How does an antibody grip a helical surface where greasy leucines lie among charged side chains? Covering the leucines is favourable, but every charge buried with them needs a partner to replace the water it loses. Our target is a rubrerythrin diiron-binding domain-containing protein from Anaeromicrobium, possibly just one domain of it.

Target sequence: MKNEDILKDLLGTKTENQRMYNEFMIKSRNPELRKLFLDLRDDEMRYISELQQKIEKLEAKPNILSHVFSTRLNN

Starting antibody Fv: VH: QVQLQQPGAELVQPGTSVRLSCKASGYTSTSDKIHWVKQRPGQGLEWIGEIFVFFGITNYNEKFKTKATLTVDKSSSTAYMQLSSLTSEDSAVYYCTRSRVHEPRFDYWGQGTLVTVSA VL: DIQMTQSPASLSASVGETVTITCRASGNISINLAWYQQKQGKSPQLLVYNAFFLEDGVPSRFSGSESGTQYSLKINSLQPEDFGSYYCQHNYNTPWTFGSGTKLELK

Heavy (HC) and light (LC) chains are each numbered sequentially, and contact partners below belong to the target. All structures and binding outcomes are computed, not measured. Each round makes replacements in the parent sequence, the best design so far.

In round 1, what follows from HC S29K and HC E103R? Ser29, in CDR-H1, hydrogen-bonds to Asp39, while Glu103, in CDR-H3, lies against Tyr47 and near the like-charged Asp43.

Result: The variant is predicted to bind much worse, with no reliable pose. Positive charge near these aspartates is evidently not enough.

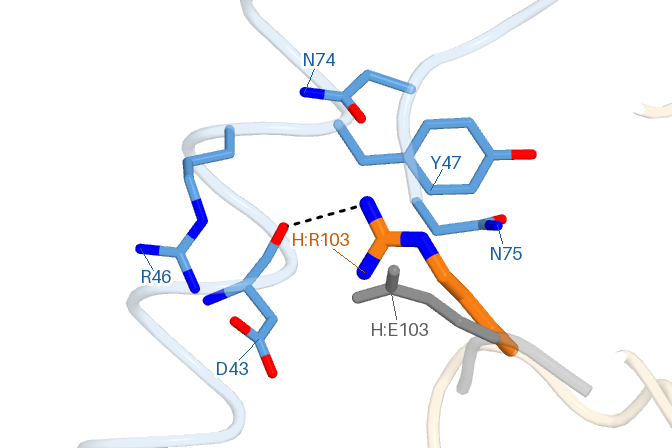
HC E103R near target Asp43, Arg46 and Tyr47, with the old side chain gray, the new one orange and target residues blue. In every panel, a dashed line is a polar contact in that particular model; a bond that most other predictions lack is treated as absent in the text.

What about HC R100V with LC F52N in round 2? Arg100 forms a salt bridge with Asp43, close to Arg46, and Phe52, in CDR-L2, rests on Asn3.

Result: Predicted binding falls sharply, and the placement is uncertain. Valine cannot form the salt bridge, which may explain the loss.

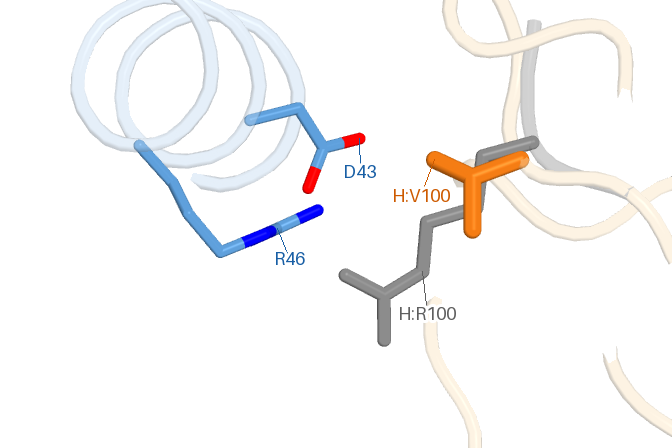
HC R100V, laid onto the parent pose, beside target Asp43 and Arg46.

How does round 3 fare with HC T30I, HC E103F and LC L54I? Thr30 touches Leu36 and hydrogen-bonds to Asp39 through both side chain and backbone. Glu103 meets Tyr47, and Leu54 only grazes Lys54.

Result: It is predicted to bind far worse, without a dependable pose. Losing the threonine hydroxyl is one plausible cause.

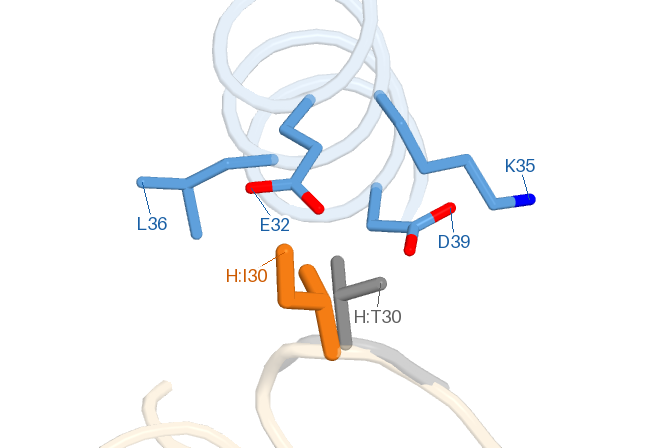
HC T30I among target Glu32, Lys35, Leu36 and Asp39.

Round 4 brings HC S31M, HC H102K and HC E103V; what happens? Ser31 touches Leu40 and hydrogen-bonds to Asp43, His102 nestles against and hydrogen-bonds to Tyr21 and Glu44, and Glu103 borders Tyr47.

Result: Binding is predicted to be much worse, and no convincing complex emerges. Long, flexible side chains may reproduce those compact polar contacts poorly.

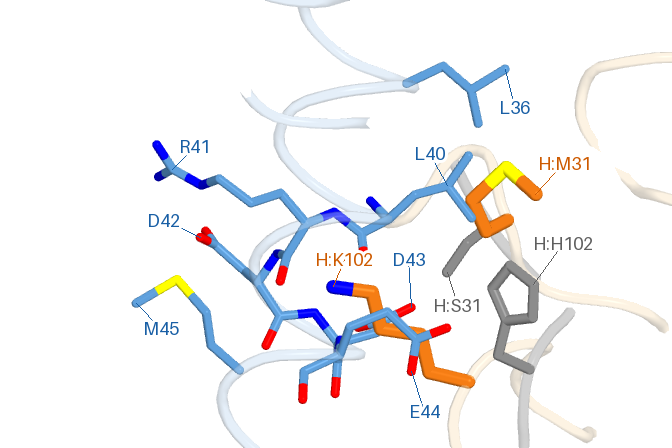
HC H102K and S31M, laid onto the parent pose, near target Leu40, Asp43 and Glu44.

What do HC T28S, HC S31N and LC S30G do in round 5? Thr28 has no steady partner, HC Ser31 meets Leu40 and Asp43, and LC Ser30 brushes Ile6.

Result: This design too is predicted to bind far worse, its pose unresolved. Asparagine may fit poorly where serine reached Asp43.

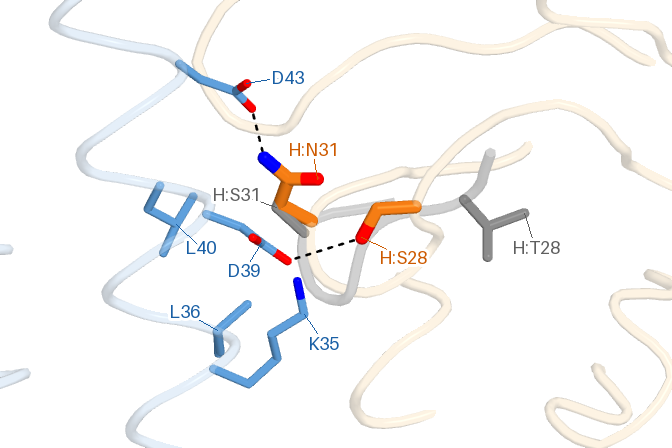
HC S31N and T28S near target Leu36, Asp39, Leu40 and Asp43.

Where do HC S29I, HC H102D and LC I31A lead in round 6? Ser29 bonds to Asp39, His102 to Tyr21 and Glu44, and Ile31, in CDR-L1, leans on Ile6.

Result: The prediction is for much worse binding, with no trustworthy pose. An aspartate at HC 102 would probably repel Glu44.

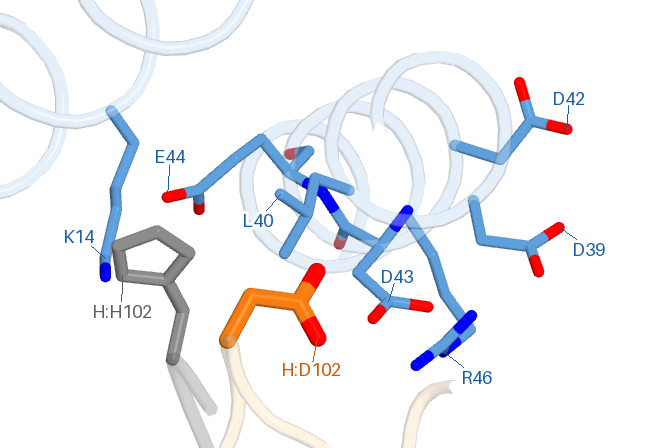
HC H102D, laid onto the parent pose, near target Lys14, Asp43 and Glu44.

And HC R100I with LC F52I, in round 7? Arg100 pairs with Asp43, and Phe52 contacts Asn3.

Result: The variant is predicted to bind much worse and finds no clear placement. The salt bridge is again a suspect, though round 2 changed the same two positions, so their effects remain entangled.

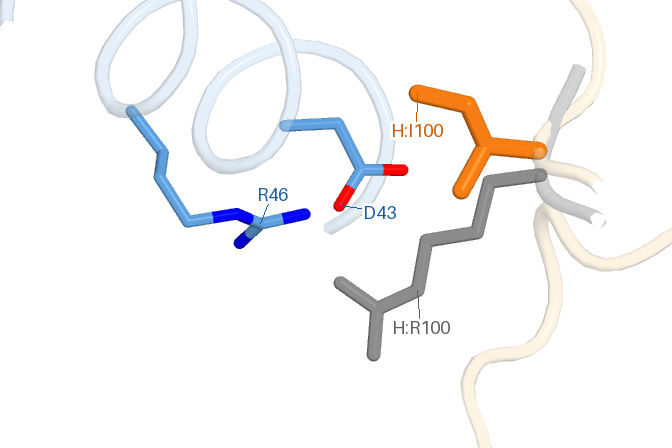
HC R100I beside target Asp43 and Arg46.

What comes of HC S29H, HC T30I and LC I31V in round 8? Ser29 and Thr30 both hydrogen-bond to Asp39, and Ile31 touches Ile6.

Result: Modelled binding is far worse, and the pose is doubtful. Removing both hydroxyls may leave Asp39 poorly partnered.

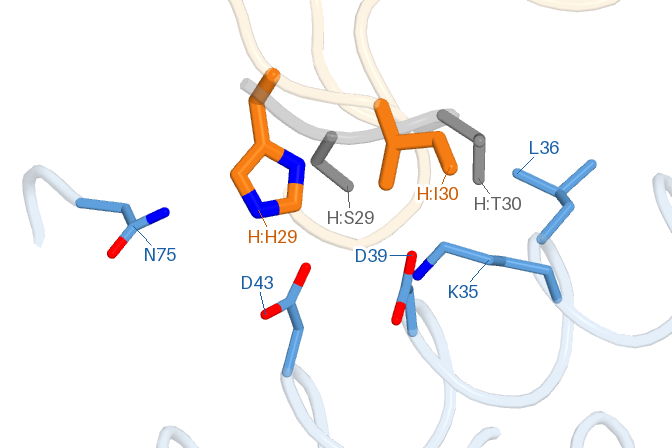
HC T30I and S29H near target Lys35, Leu36 and Asp39.

How do HC R100N, HC H102V and LC N50M behave in round 9? The old residues bond to Asp43, to Tyr21 and Glu44, and to Tyr47, respectively.

Result: Together they are predicted to bind much worse, with no credible pose. Stripping CDR-H3 of its partners for Asp43 and Glu44 is a likely cost.

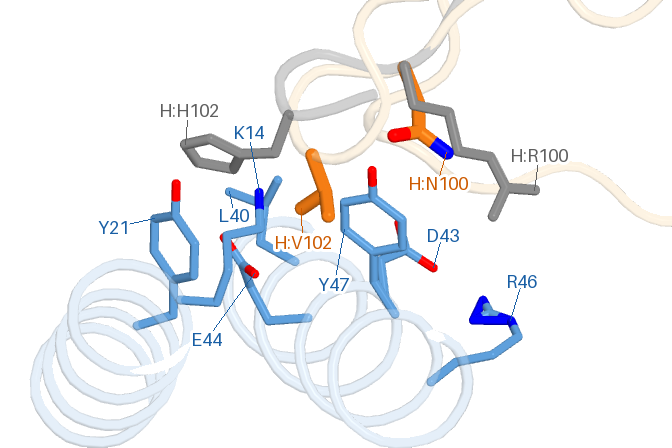
HC H102V and R100N near target Tyr21, Asp43 and Glu44.

What should we expect from HC R100P, LC N50I and LC F52T in round 10? Arg100 holds Asp43, Asn50 hydrogen-bonds to Tyr47, and Phe52 sits against Asn3.

Result: Predicted binding drops steeply, and the placement is unreliable. Proline removes the charge and may distort the loop. The starting design remains the parent sequence.

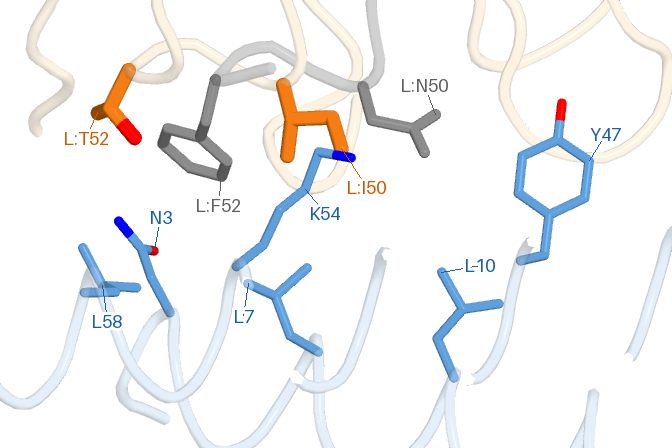
LC N50I and F52T near target Asn3, Leu7, Tyr47 and Lys54.

What do HC E103L, LC N50Y and LC F52D do in round 11? Glu103 lies by Tyr47 and Asp43, Asn50 bonds to Tyr47, and Phe52 meets Asn3.

Result: The variant is predicted to bind better and becomes the parent sequence. Leu103 keeps the Tyr47 contact without repelling Asp43, Tyr50 reaches Leu10, and Asp52 forms a salt bridge with Lys54. Better charge matching is a reasonable inference, but no replacement can take sole credit, and earlier variants that removed Glu103 did poorly.

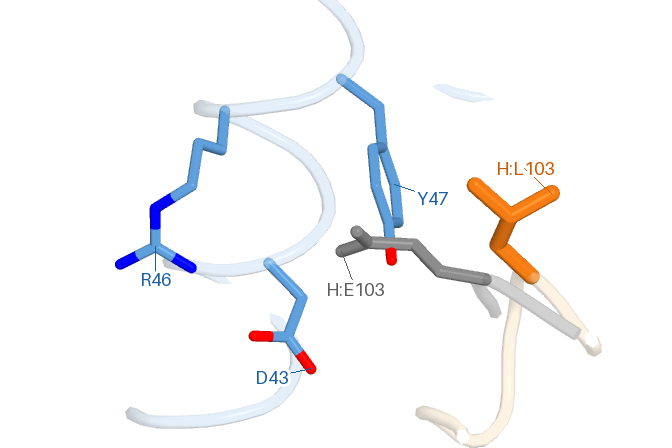
HC E103L beside target Asp43, Arg46 and Tyr47.

In round 12, what is the effect of HC V101P, LC I31M and LC D52R? Val101 covers Leu40, Ile31 touches Ile6, and Asp52 pairs with Lys54.

Result: It is predicted to bind far worse. Pro101 and Met31 keep the same partners, but Arg52 turns to Met1, Asn3 and Ile6. The pose shifts, and HC His102 loses its hydrogen bond to Tyr21. Reversing the charge facing Lys54 probably contributes.

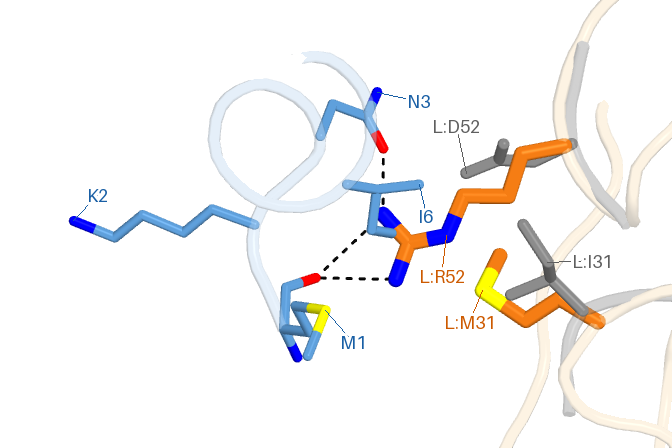
LC D52R and I31M near target Met1, Lys2, Asn3 and Ile6, with the old binder laid onto the new pose.

What about HC F106L and LC E55R in round 13? Neither Phe106, in CDR-H3, nor Glu55, in CDR-L2, touches the target consistently.

Result: This design is predicted to bind better, and both replacements are carried forward. Neither new residue makes steady contact, yet the pose moves. HC His102 gains Leu40 and Asp43, HC Leu103 gains Asp43, and LC contacts with Ile6, Leu10 and Glu50 lapse. The effect seems indirect, and the contacts do not settle its cause.

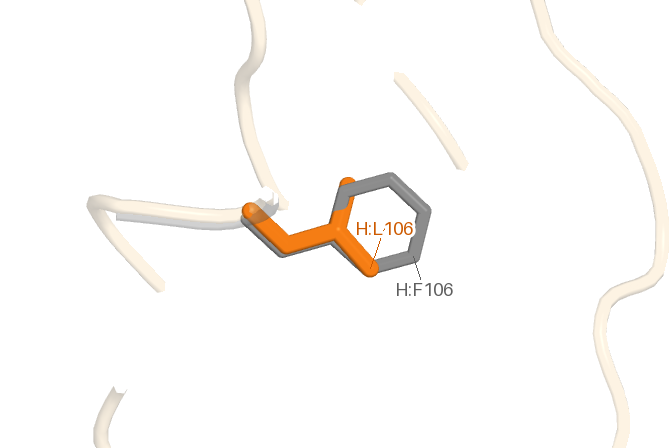
HC F106L, with the old binder laid onto the new pose and no target residue close enough to draw.

How does round 14 fare with HC S29Y, LC Y49L and LC N91D? Ser29 hydrogen-bonds to Asp39, framework Tyr49 now only skims Glu50, and Asn91, in CDR-L3, has no steady partner.

Result: Predicted binding is better, giving a new parent sequence. Tyr29 lies against Asp39, so the serine's hydrogen bond is dispensable here, and Asp91 makes no lasting contact. Leu49 meets Leu73, as do LC Tyr50 and Phe53. This hydrophobic cluster on the target's tail may account for the gain.

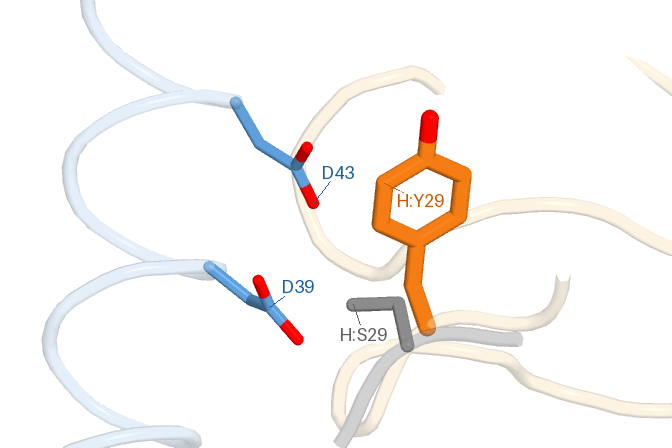
HC S29Y beside target Asp39 and Asp43.

What follows from HC L103F, LC S30N and LC Y50N in round 15? Leu103 fits against Asp43, Arg46 and Tyr47, and Ser30 has a backbone hydrogen bond with Lys2. Tyr50 touches Tyr47, Glu50 and Leu73, and hydrogen-bonds with Glu50 and, through backbone, Lys54.

Result: The variant is predicted to bind much worse. Phe103 keeps the same neighbours, but Asn30 merely brushes Ile6 and Leu7, and Asn50 retains only the Glu50 hydrogen bond. LC Leu49 also loses Leu73. Giving up the tyrosine's broad ring is a likely cause.

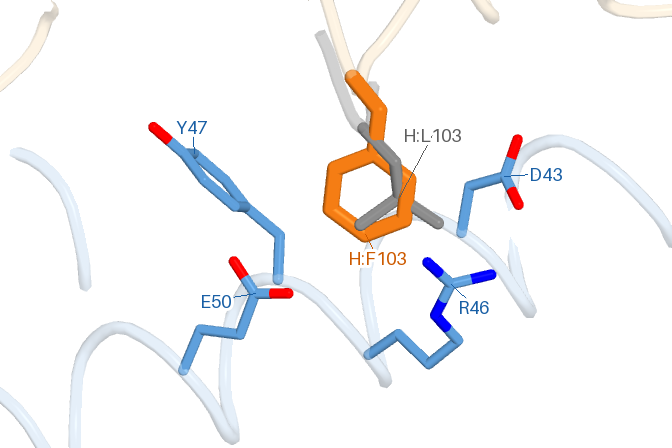
HC L103F among target Asp43, Arg46, Tyr47 and Glu50.

What do HC L103E and LC Y50M bring in round 16? Leu103 sits among Asp43, Arg46 and Tyr47, while Tyr50 spans Tyr47, Glu50 and Leu73.

Result: Binding is predicted to be far worse, and the pose shifts. Glu103 forms a salt bridge with Arg46 but again faces Asp43. Met50 touches Tyr47, Glu50 and Leu51, yet lacks the Glu50 hydrogen bond, and LC positions 49, 50 and 53 all lose Leu73. The new salt bridge apparently cannot offset these costs.

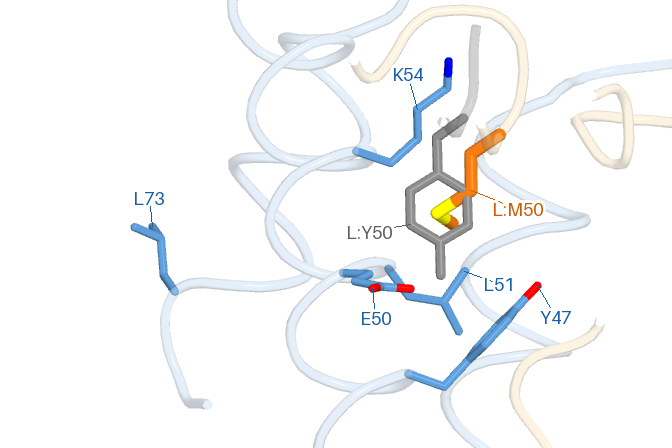
LC Y50M near target Tyr47, Glu50, Leu51, Lys54 and Leu73.

Where do LC A51E, LC F53Y and LC L54Q lead in round 17? Ala51 grazes Lys54, and Phe53 contacts Gln53, Lys54, Lys57, Thr71 and Leu73. Leu54 lies along Ser70 and Arg72, pairing backbones with Thr71.

Result: The design is predicted to bind much worse, in an altered pose. Glu51 makes a backbone hydrogen bond with Gln53 and Gln54 bonds to Arg46, but Tyr53 has no steady contact. Making CDR-L2 more polar seems to release the tail.

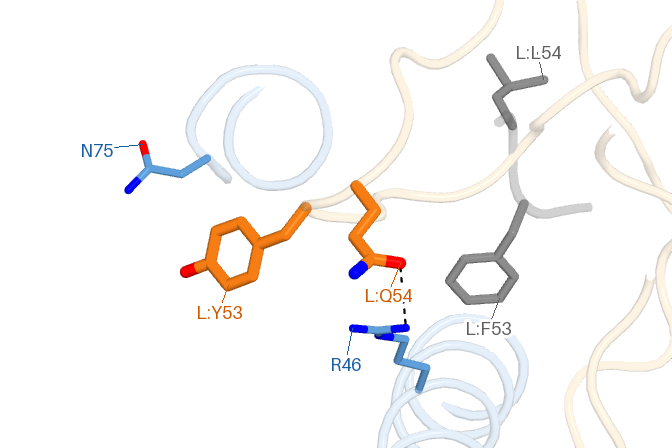
LC F53Y and L54Q near target Arg46 and Asn75, with the old binder laid onto the new pose.

The best design is that of round 14, predicted to bind far better than the start and with a confidently modelled interface. It carries HC S29Y, E103L and F106L, and LC Y49L, N50Y, F52D, E55R and N91D.

Final sequence: VH: QVQLQQPGAELVQPGTSVRLSCKASGYTYTSDKIHWVKQRPGQGLEWIGEIFVFFGITNYNEKFKTKATLTVDKSSSTAYMQLSSLTSEDSAVYYCTRSRVHLPRLDYWGQGTLVTVSA VL: DIQMTQSPASLSASVGETVTITCRASGNISINLAWYQQKQGKSPQLLVLYADFLRDGVPSRFSGSESGTQYSLKINSLQPEDFGSYYCQHDYNTPWTFGSGTKLELK

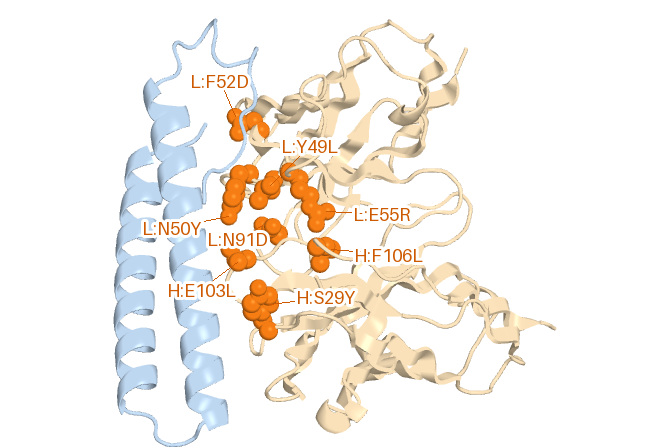
The final complex, target pale blue and binder pale orange, with side chains that differ from the start as orange spheres.

So what does this target want? On the HC, the predictions favor small hydroxyl residues at 30 and 31 for Asp39 and Asp43, arginine at 100 for Asp43, histidine at 102 against Tyr21 and Glu44, and leucine at 103 beside Tyr47. The phenylalanines of CDR-H2 cover Leu36, and Val101 covers Leu40.

On the LC, they favor aspartate at 52, which in the final model pairs with Lys54, Lys57 and Lys61, with Leu49, Tyr50 and Phe53 around Leu73 and Leu54 along the tail. They disfavor acids at HC 102 and 103, a positive charge at LC 52, loss of HC Arg100 or LC Tyr50, and more polar residues at LC 53 and 54. Because replacements always came in groups, each preference is an inference from their combined effects.